The starting design was a 64-residue minibinder that lay with two helices against a bacterial protein, the probable chemoreceptor glutamine deamidase CheD. All the structures we will look at, and all the effects on binding, were computed rather than measured.

Here is the target: MASLIIGIGDCKLSSDPADVLVTHALGSCIAILIHDPVARVAGLLHYMLPESSLDLDRAARNPFLYADTGIPLLFQNAYDLGAIKSRMVVMAVGGAHMLDVNDTFHIGQRNHQAMRRIFHRAGVQVQKEEIGGKASRTVRIDVGSGRVQLRVSGEPECEMSASSRRKGFSHALQHPDWE

And here is the starting binder: SDDEVYLEALRQGIEFFREYFDLFKKKNPGKDNTPLTPDQLFKVVKAVRHHFRNYIREVLNDRR

Modelled complex:
């Protein structure tokens, strides 16, 4: 029914099966998409930078700009809607090497490394990644079905598959509320 | 509306400008008033312009 647009440094969740969550033009930024098929909760986070230590005042005003503050908050907001960590289907999109100033800064790569470190520490398996390359991406998730559709600039839209989810969740870690 | 798309593209451009400006400032960790070089500023402006165009194109294509 409604398309909910997520901009840079933004995060939205929905339990309405008629909703679609969408974010556009992912360059070096990364979108994290989550779905709990039992609680019927979806979420989409679009973060720009890998770590809040880069600017603590900015992170305090908007934690969704940074992977290390935004990813835990996305999951906590999902839990508040009834999602459960072990049921989450998680996908990641973006981290491209565009015309950013990245011969010096490597922002897309750093965003991807931060995400992997955070999810590894939390024991979260990412079922599918569409990361890297040189093209911008647009991604959407259907809240009801959990279907994720990806458009790489200049190419037709396709569905992202969560095939690695069948291997299951495989570790025991410390149990902070989001981890 | 198309106007809302353009305004959001500008908001995102400001976020990218701040990101790149700050990254160059940290690479040159001198005194507080050391400006970016013209070459550094041009690289920031070019990156922001490319994102602005890409964002508008993708959102308007998605609405059609």
């Amino acid at each position: 029914m409604a398309s909910l647009i997520i901009g840079i440094g933004d995060c939205k969740l929905s339990s309405d099966p008629a909703d679609v969550l969408v974010t556009h033009a992912l360059g070096s930024c990364i979108a994290i998409l989550i779905h709990d098929p039992v609680a019927r909760v979806a979420g989409l986070l679009h973060y720009m930078l890998p770590e809040s230590s880069l600017d603590l005042d900015r992170a305090a005003r908007n934690p969704f700009l940074y992977a290390d503050t935004g990813i835990p908050l996305l999951f906590q907001n999902a839990y508040d809607l009834g999602a459960i960590k072990s049921r989450m289907v998680v996908m990641a999109v973006g981290g491209a090497h565009m015309l950013d100033v990245n011969d010096t800064f490597h922002i897309g790569q750093r965003n991807h490394q931060a995400m992997r470190r955070i999810f590894h520490r939390a024991g979260v398996q990412v079922q599918k990644e569409e990361i890297g390359g040189k093209a911008s991406r647009t991604v959407r998730i259907d809240v009801g079905s959990g279907r994720v559709q990806l458009r790489v600039s200049g190419e037709p839209e396709c569905e992202m598959s969560a095939s690695s989810r069948r291997k299951g969740f495989s570790h025991a870690l410390q149990h902070p509320d989001w981890e | 509306s198309d106007d809302e798309v353009y305004l959001e593209a500008l908001r995102q451009g400001i976020e990218f400008f701040r990101e790149y400006f700050d990254l160059f400032k940290k690479k040159n960790p001198g005194k507080d008033n050391t400006p970016l070089t013209p070459d550094q500023l041009f690289k920031v402006v070019k990156a922001v312009r490319h994102h602005f165009r890409n964002y508008i194109r993708e959102v308007l294509n998605d609405r059609r």

On the binder's first helix, F16 rested against target I8 and C29, E19 against target M48 and L49, and Y20, L23 and F24 against a hydrophobic patch formed by target V101, F105 and I107. The second helix gathered Y55, E58, V59 and D62 around target H24, with the two acids reaching toward the target's arginines. Each variant was built on, and compared with, the best design so far, which I'll call the template.

## Position 61

We begin on the second helix, with N to E at position 61. The asparagine had no lasting contact with the target. The predicted effect on binding was positive, and this variant became the template.

E61 only grazed target R151, but its neighbours shifted. Binder E58 gave up its salt bridge to that arginine and hydrogen-bonded to target S136 and the backbone of target A25, while binder N54 settled against S136. The benefit may have come from this rearrangement.

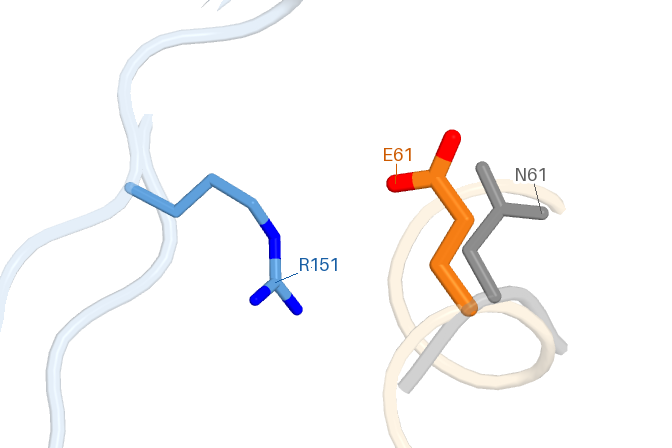
N to E at position 61 beside target R151, with the old side chain gray, the new one orange and the target's residues blue. Dashes in these pictures mark polar contacts in a single prediction; the text goes by what most predictions agree on, which may be fewer bonds.

## Position 62

The swap of D to S at position 62 removed an acid that hydrogen-bonded to target H24 and formed salt bridges with target R140 and R151. As a result, predicted affinity was neither gained nor lost, and the template stayed.

The serine merely brushed target H24 and T138. Those bridges apparently added little, perhaps because pairing charges costs them some of their hydration.

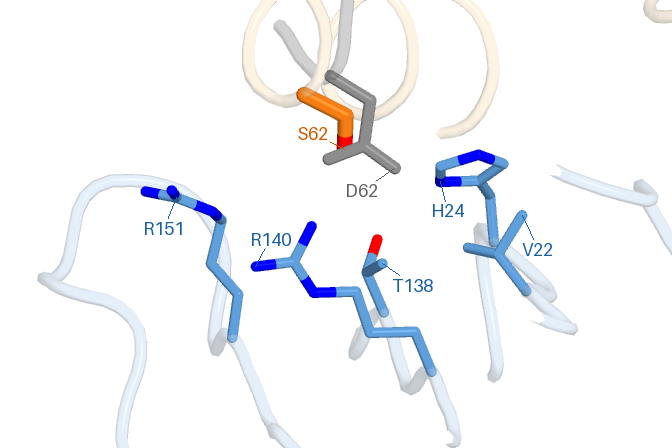
D to S at position 62, with target H24, T138, R140 and R151.

## Positions 11, 20, 26 and 51

This variant combined R to Y at position 11, Y to F at 20, K to E at 26 and H to R at 51. Binder R11 and K26 had hydrogen-bonded to the target backbone at I8 and L54, respectively. Y20 had touched target V101 and hydrogen-bonded to N102, and H51 had leaned on target I8 and A25. The binder bearing these swaps was predicted to engage the target as tightly as the template did, and was set aside.

Y11 lay on target I8, F20 on target V101 and F105, and E26 paired with target R110, while R51 found no steady partner. Gains and losses may have cancelled.

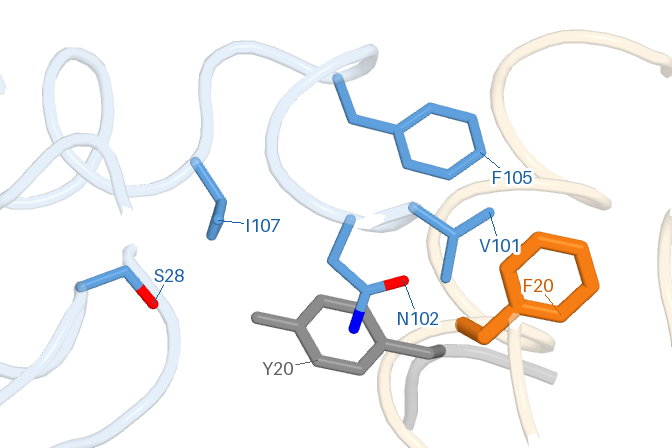
Y to F at position 20, with target V101, N102 and F105.

## Position 54

N to D at position 54 put a charge on a residue resting against target S136. Had it been adopted, the target would have been held equally tightly, by prediction, so the asparagine stayed.

The aspartate kept the same contact, probably because the two side chains are so alike in shape.

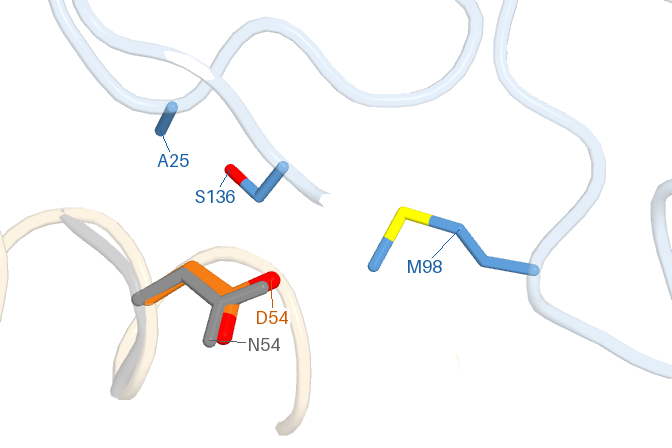
N to D at position 54, near target A25, M98 and S136.

## Positions 16, 47, 54 and 58

Next came F to H at position 16, A to G at 47, N to F at 54 and E to A at 58. F16 had touched target I8, C29 and M48, A47 had skimmed target L99 and V101, and N54 had met target S136. E58 had lain against target H24, hydrogen-bonding to S136, T138 and the A25 backbone. The combined effect on computed binding was negative, and none of the swaps was kept.

H16 retained only target I8, G47 grazed target L99, F54 moved onto target M98, and A58 kept just target H24. Losing the glutamate's hydrogen bonds or the phenylalanine's hydrophobic cover could have mattered, as could glycine's tendency to loosen a helix, but we can't separate them.

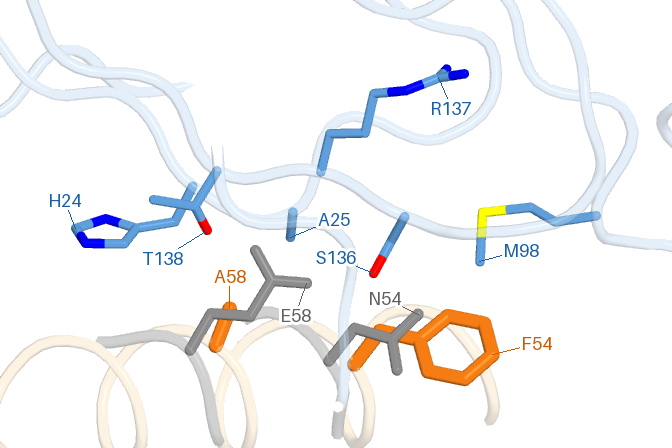
E to A at position 58 and N to F at position 54, with target H24, A25, M98, S136 and T138.

## Position 22

On the first helix, D to H at position 22 replaced an acid that sat close to another, target D55. With this swap, modelled affinity neither rose nor fell, and the template stood.

The histidine hydrogen-bonded to the backbone of target L54. However, binder E19 now approached target D55, so the repulsion may simply have moved.

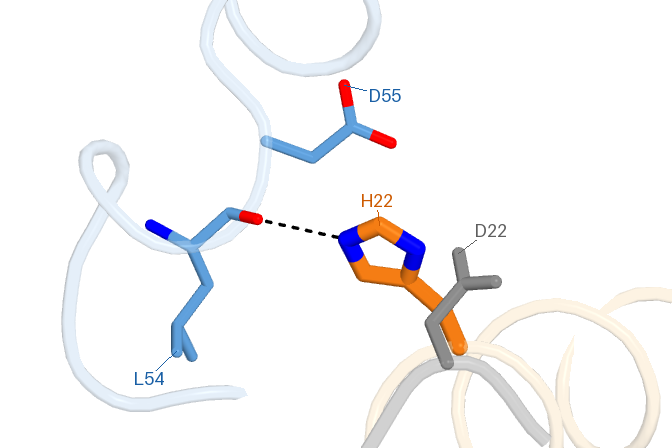
D to H at position 22, beside target L54 and D55.

## Position 15

E to I at position 15 put a branched hydrocarbon where a glutamate had touched target M48 and formed a salt bridge with target R58. The binder bearing it was predicted to engage the target more tightly than the template did, and took its place.

The isoleucine itself made only glancing contact with target I8, M48 and L65. Elsewhere, binder D22 took over the bridge to R58, Y20 reached target M48, and F24 reached target T104. A nonpolar residue probably suited these surroundings and let the helix seat better.

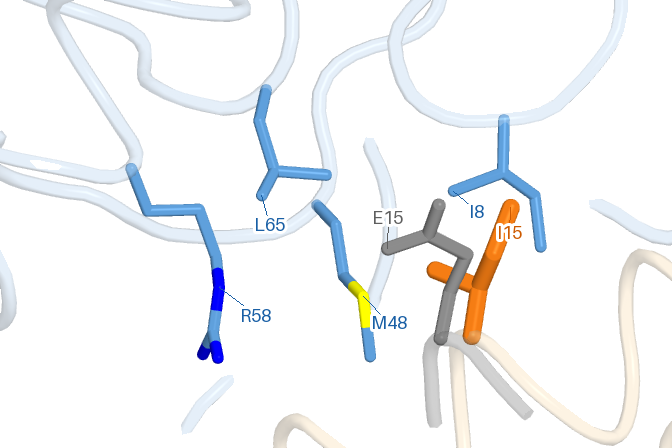
E to I at position 15, among target I8, M48, R58 and L65.

## Position 62 again

D to S at position 62 was then tried on the new template, where the aspartate still bonded to target H24, R140 and R151. Had the serine been adopted, the expected hold on the target would have been just as tight. The aspartate remained.

S62 again skimmed target H24 and T138, and binder E61 now leaned on target R151, possibly offering some compensation.

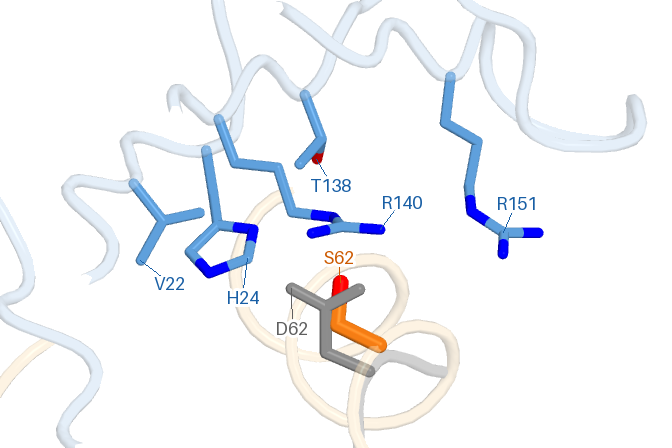
D to S at position 62, near target H24, T138, R140 and R151.

## Positions 31, 59, 60 and 63

Here the swaps were K to P at position 31, in a loop, and V to A at 59, L to R at 60 and R to E at 63, in the second helix. Only V59 had made steady contact, with target H24. As a result of these swaps, predicted affinity was gained, and all four entered the template.

A59 now hardly reached H24, and the other three still had no stable partner, so their own contacts don't explain the gain. Farther away, binder I15, Y20 and F24 closed onto target I8, F105 and V101, respectively. The set may have adjusted the binder's shape or rigidity, though no single swap can take the credit.

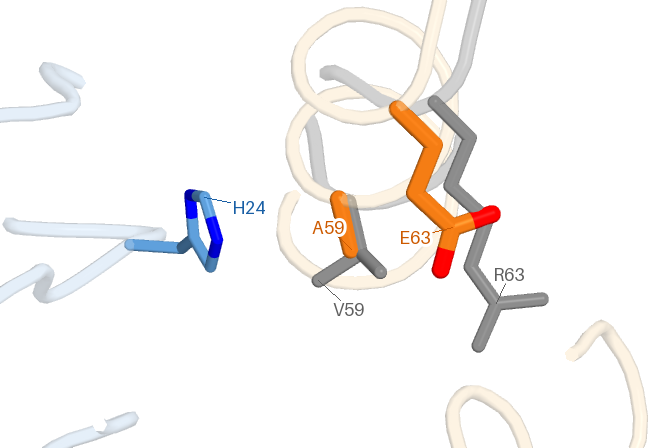
V to A at position 59 and R to E at position 63, with target H24.

## Position 51

H to F at position 51 changed the ring that lay against target I8 and A25. Its effect on modelled binding was neutral, and the histidine was retained.

The phenylalanine covered the same residues, which suggests that either ring could fill this space.

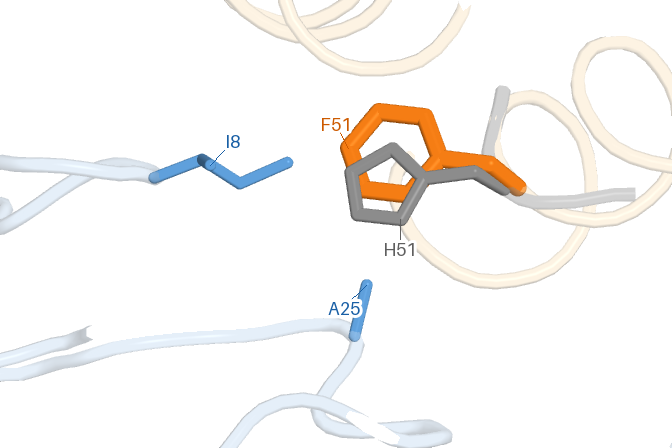
H to F at position 51, beside target I8 and A25.

## Positions 16, 18, 22 and 64

Another variant joined F to M at position 16, R to E at 18, D to H at 22 and R to Q at 64. F16 had rested on target I8 and M48, and R18 on the like-charged target R58. D22 had bridged to that same arginine while near target D55, and R64 had no regular contact. Computed affinity was neither gained nor lost, leaving the template unchanged.

M16 preserved the hydrophobic contacts, E18 formed a salt bridge with target R58, H22 hydrogen-bonded to it, and Q64 stayed free. The tidier charge pattern may have been offset by losses, including binder K26's hydrogen bond to the backbone of target L54.

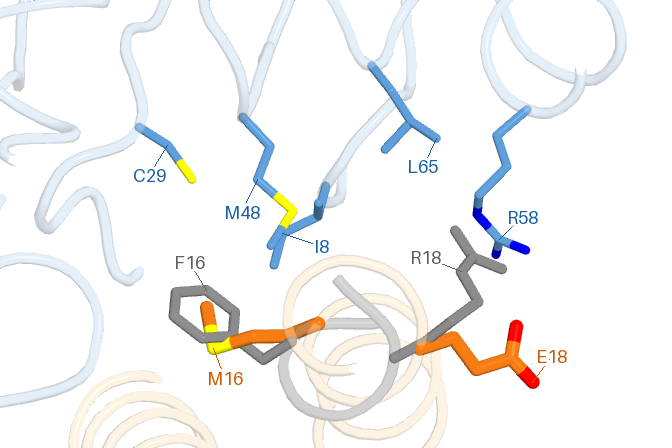
F to M at position 16 and R to E at position 18, with target I8, M48 and R58.

## Position 19

E to A at position 19 shortened a side chain that ran along target M48, L49 and L65 and formed a salt bridge with target R58. The binder bearing alanine engaged the target less tightly than the template in the prediction, and was dropped.

A19 reached only target M48. The likely cost was the missing charge pair, together with the packing supplied by the longer chain.

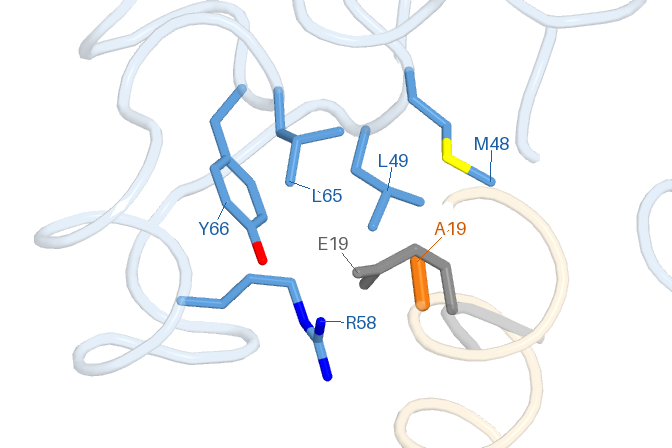
E to A at position 19, among target M48, L49, R58 and L65.

## Position 55

Y to E at position 55 exchanged an aromatic ring, seated on target H24 and A25, for an acid. Had it been adopted, the predicted hold on the target would have been far weaker, so the tyrosine stayed.

This binder could not be placed reliably on the target, leaving no new contacts to describe. The ring plausibly anchored the second helix at a spot where a charge was hard to bury.

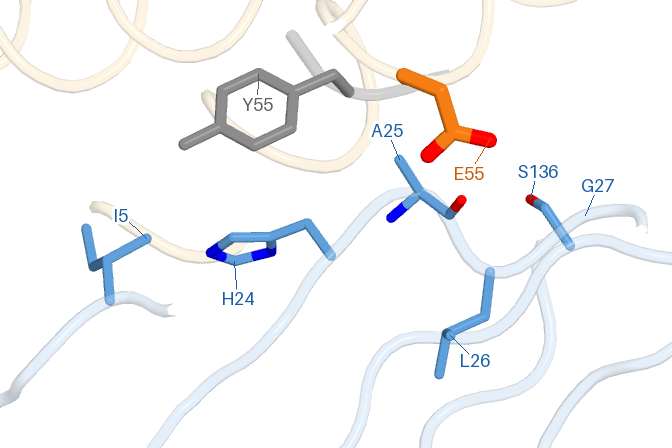
Y to E at position 55, with target H24, A25 and their neighbours.

## Position 61 again

E to Q at position 61 took the charge off a residue that by now formed a salt bridge with target R151. The predicted effect was neutral, and the template kept its glutamate.

The glutamine only brushed that arginine. The earlier gain over asparagine therefore may have owed more to side-chain length or helix preference than to charge.

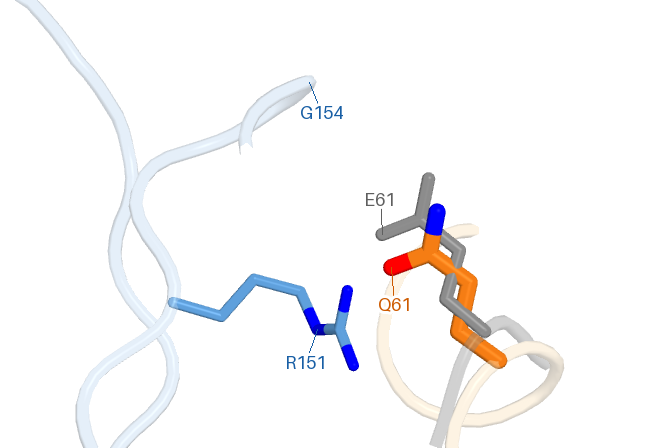
E to Q at position 61, near target R151 and G154.

## Position 16

F to M at position 16 was also made alone, replacing the ring that touched target I8 and M48. As a result, expected affinity went neither up nor down, and the phenylalanine remained.

Methionine touched both residues too, so a flexible hydrophobic chain seemed able to stand in for the ring.

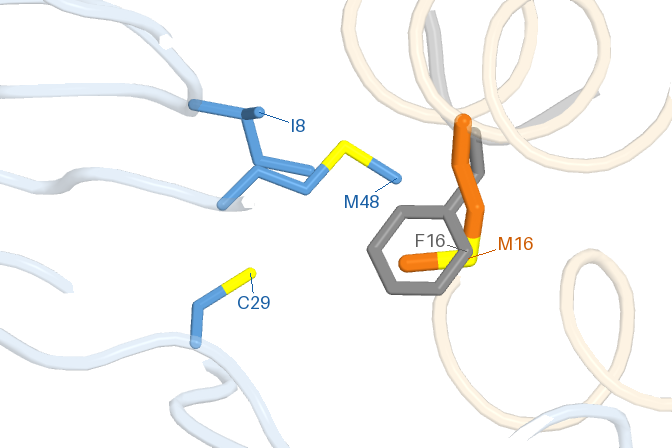
F to M at position 16, with target I8, C29 and M48.

## Position 19 again

E to K at position 19 reversed the charge of the residue that paired with target R58 and lay along target M48, L49 and L65. The binder bearing lysine was predicted to engage the target less tightly than the template did, and was not carried forward.

K19 hydrogen-bonded to target S28 and the M48 backbone, and touched target M48, L49 and I107. Yet target R58 lost its bridges to binder positions 19 and 22. Taken with the alanine result, this suggests that the negative charge mattered and that other contacts could not replace it.

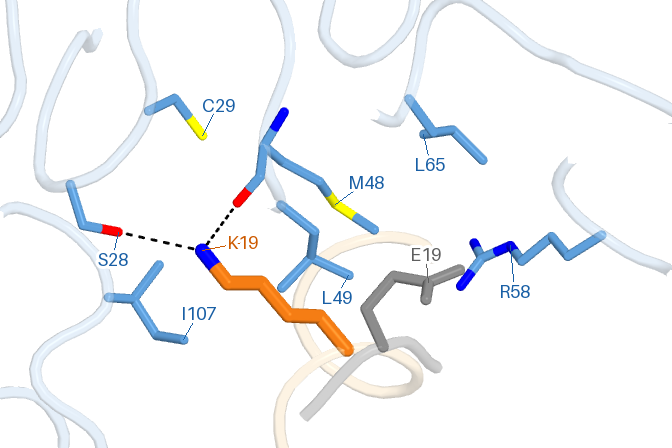
E to K at position 19, with target S28, M48, L49, R58 and I107.

## What this target wants

The best design carried N to E at position 61, E to I at 15, and the joint swaps of K to P at 31, V to A at 59, L to R at 60 and R to E at 63. It was predicted to bind far better than the starting design, with a confidently modelled interface.

Here is its sequence: SDDEVYLEALRQGIIFFREYFDLFKKKNPGPDNTPLTPDQLFKVVKAVRHHFRNYIREAREDER

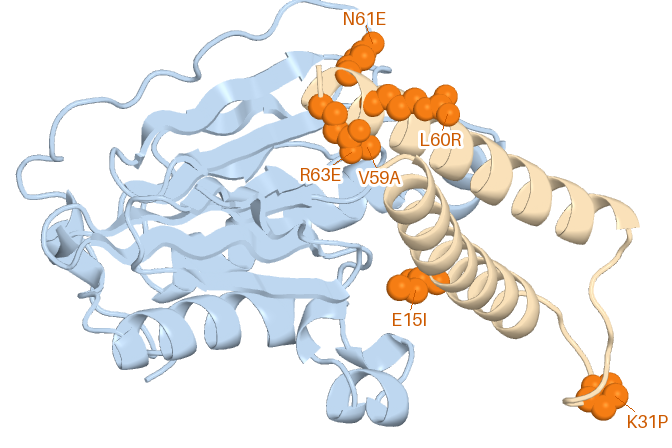
The whole final complex, with the target pale blue, the binder pale orange and the side chains that differ from the start as orange spheres.

On the binder's first helix, the predictions favored hydrophobic residues facing target I8 and M48: isoleucine at 15, and phenylalanine or methionine at 16. They favored glutamate at 19, paired with target R58. Binder Y20, L23 and F24 covered the patch around target F105, although none was tested alone.

On the second helix, they strongly favored tyrosine over glutamate at 55, against target H24 and A25, and accepted histidine or phenylalanine at 51 and glutamate or glutamine at 61. Binder E58 hydrogen-bonded to target A25, S136 and T138 and looked worth preserving, though it was only ever removed alongside other swaps.

The changes to avoid, by these predictions, were an acid at 55, alanine or lysine at 19, and the combined swaps at 16, 47, 54 and 58. The salt bridges from positions 61 and 62 could each be given up without computed cost, so a charge pair in the structure was not enough to tell us that a residue mattered.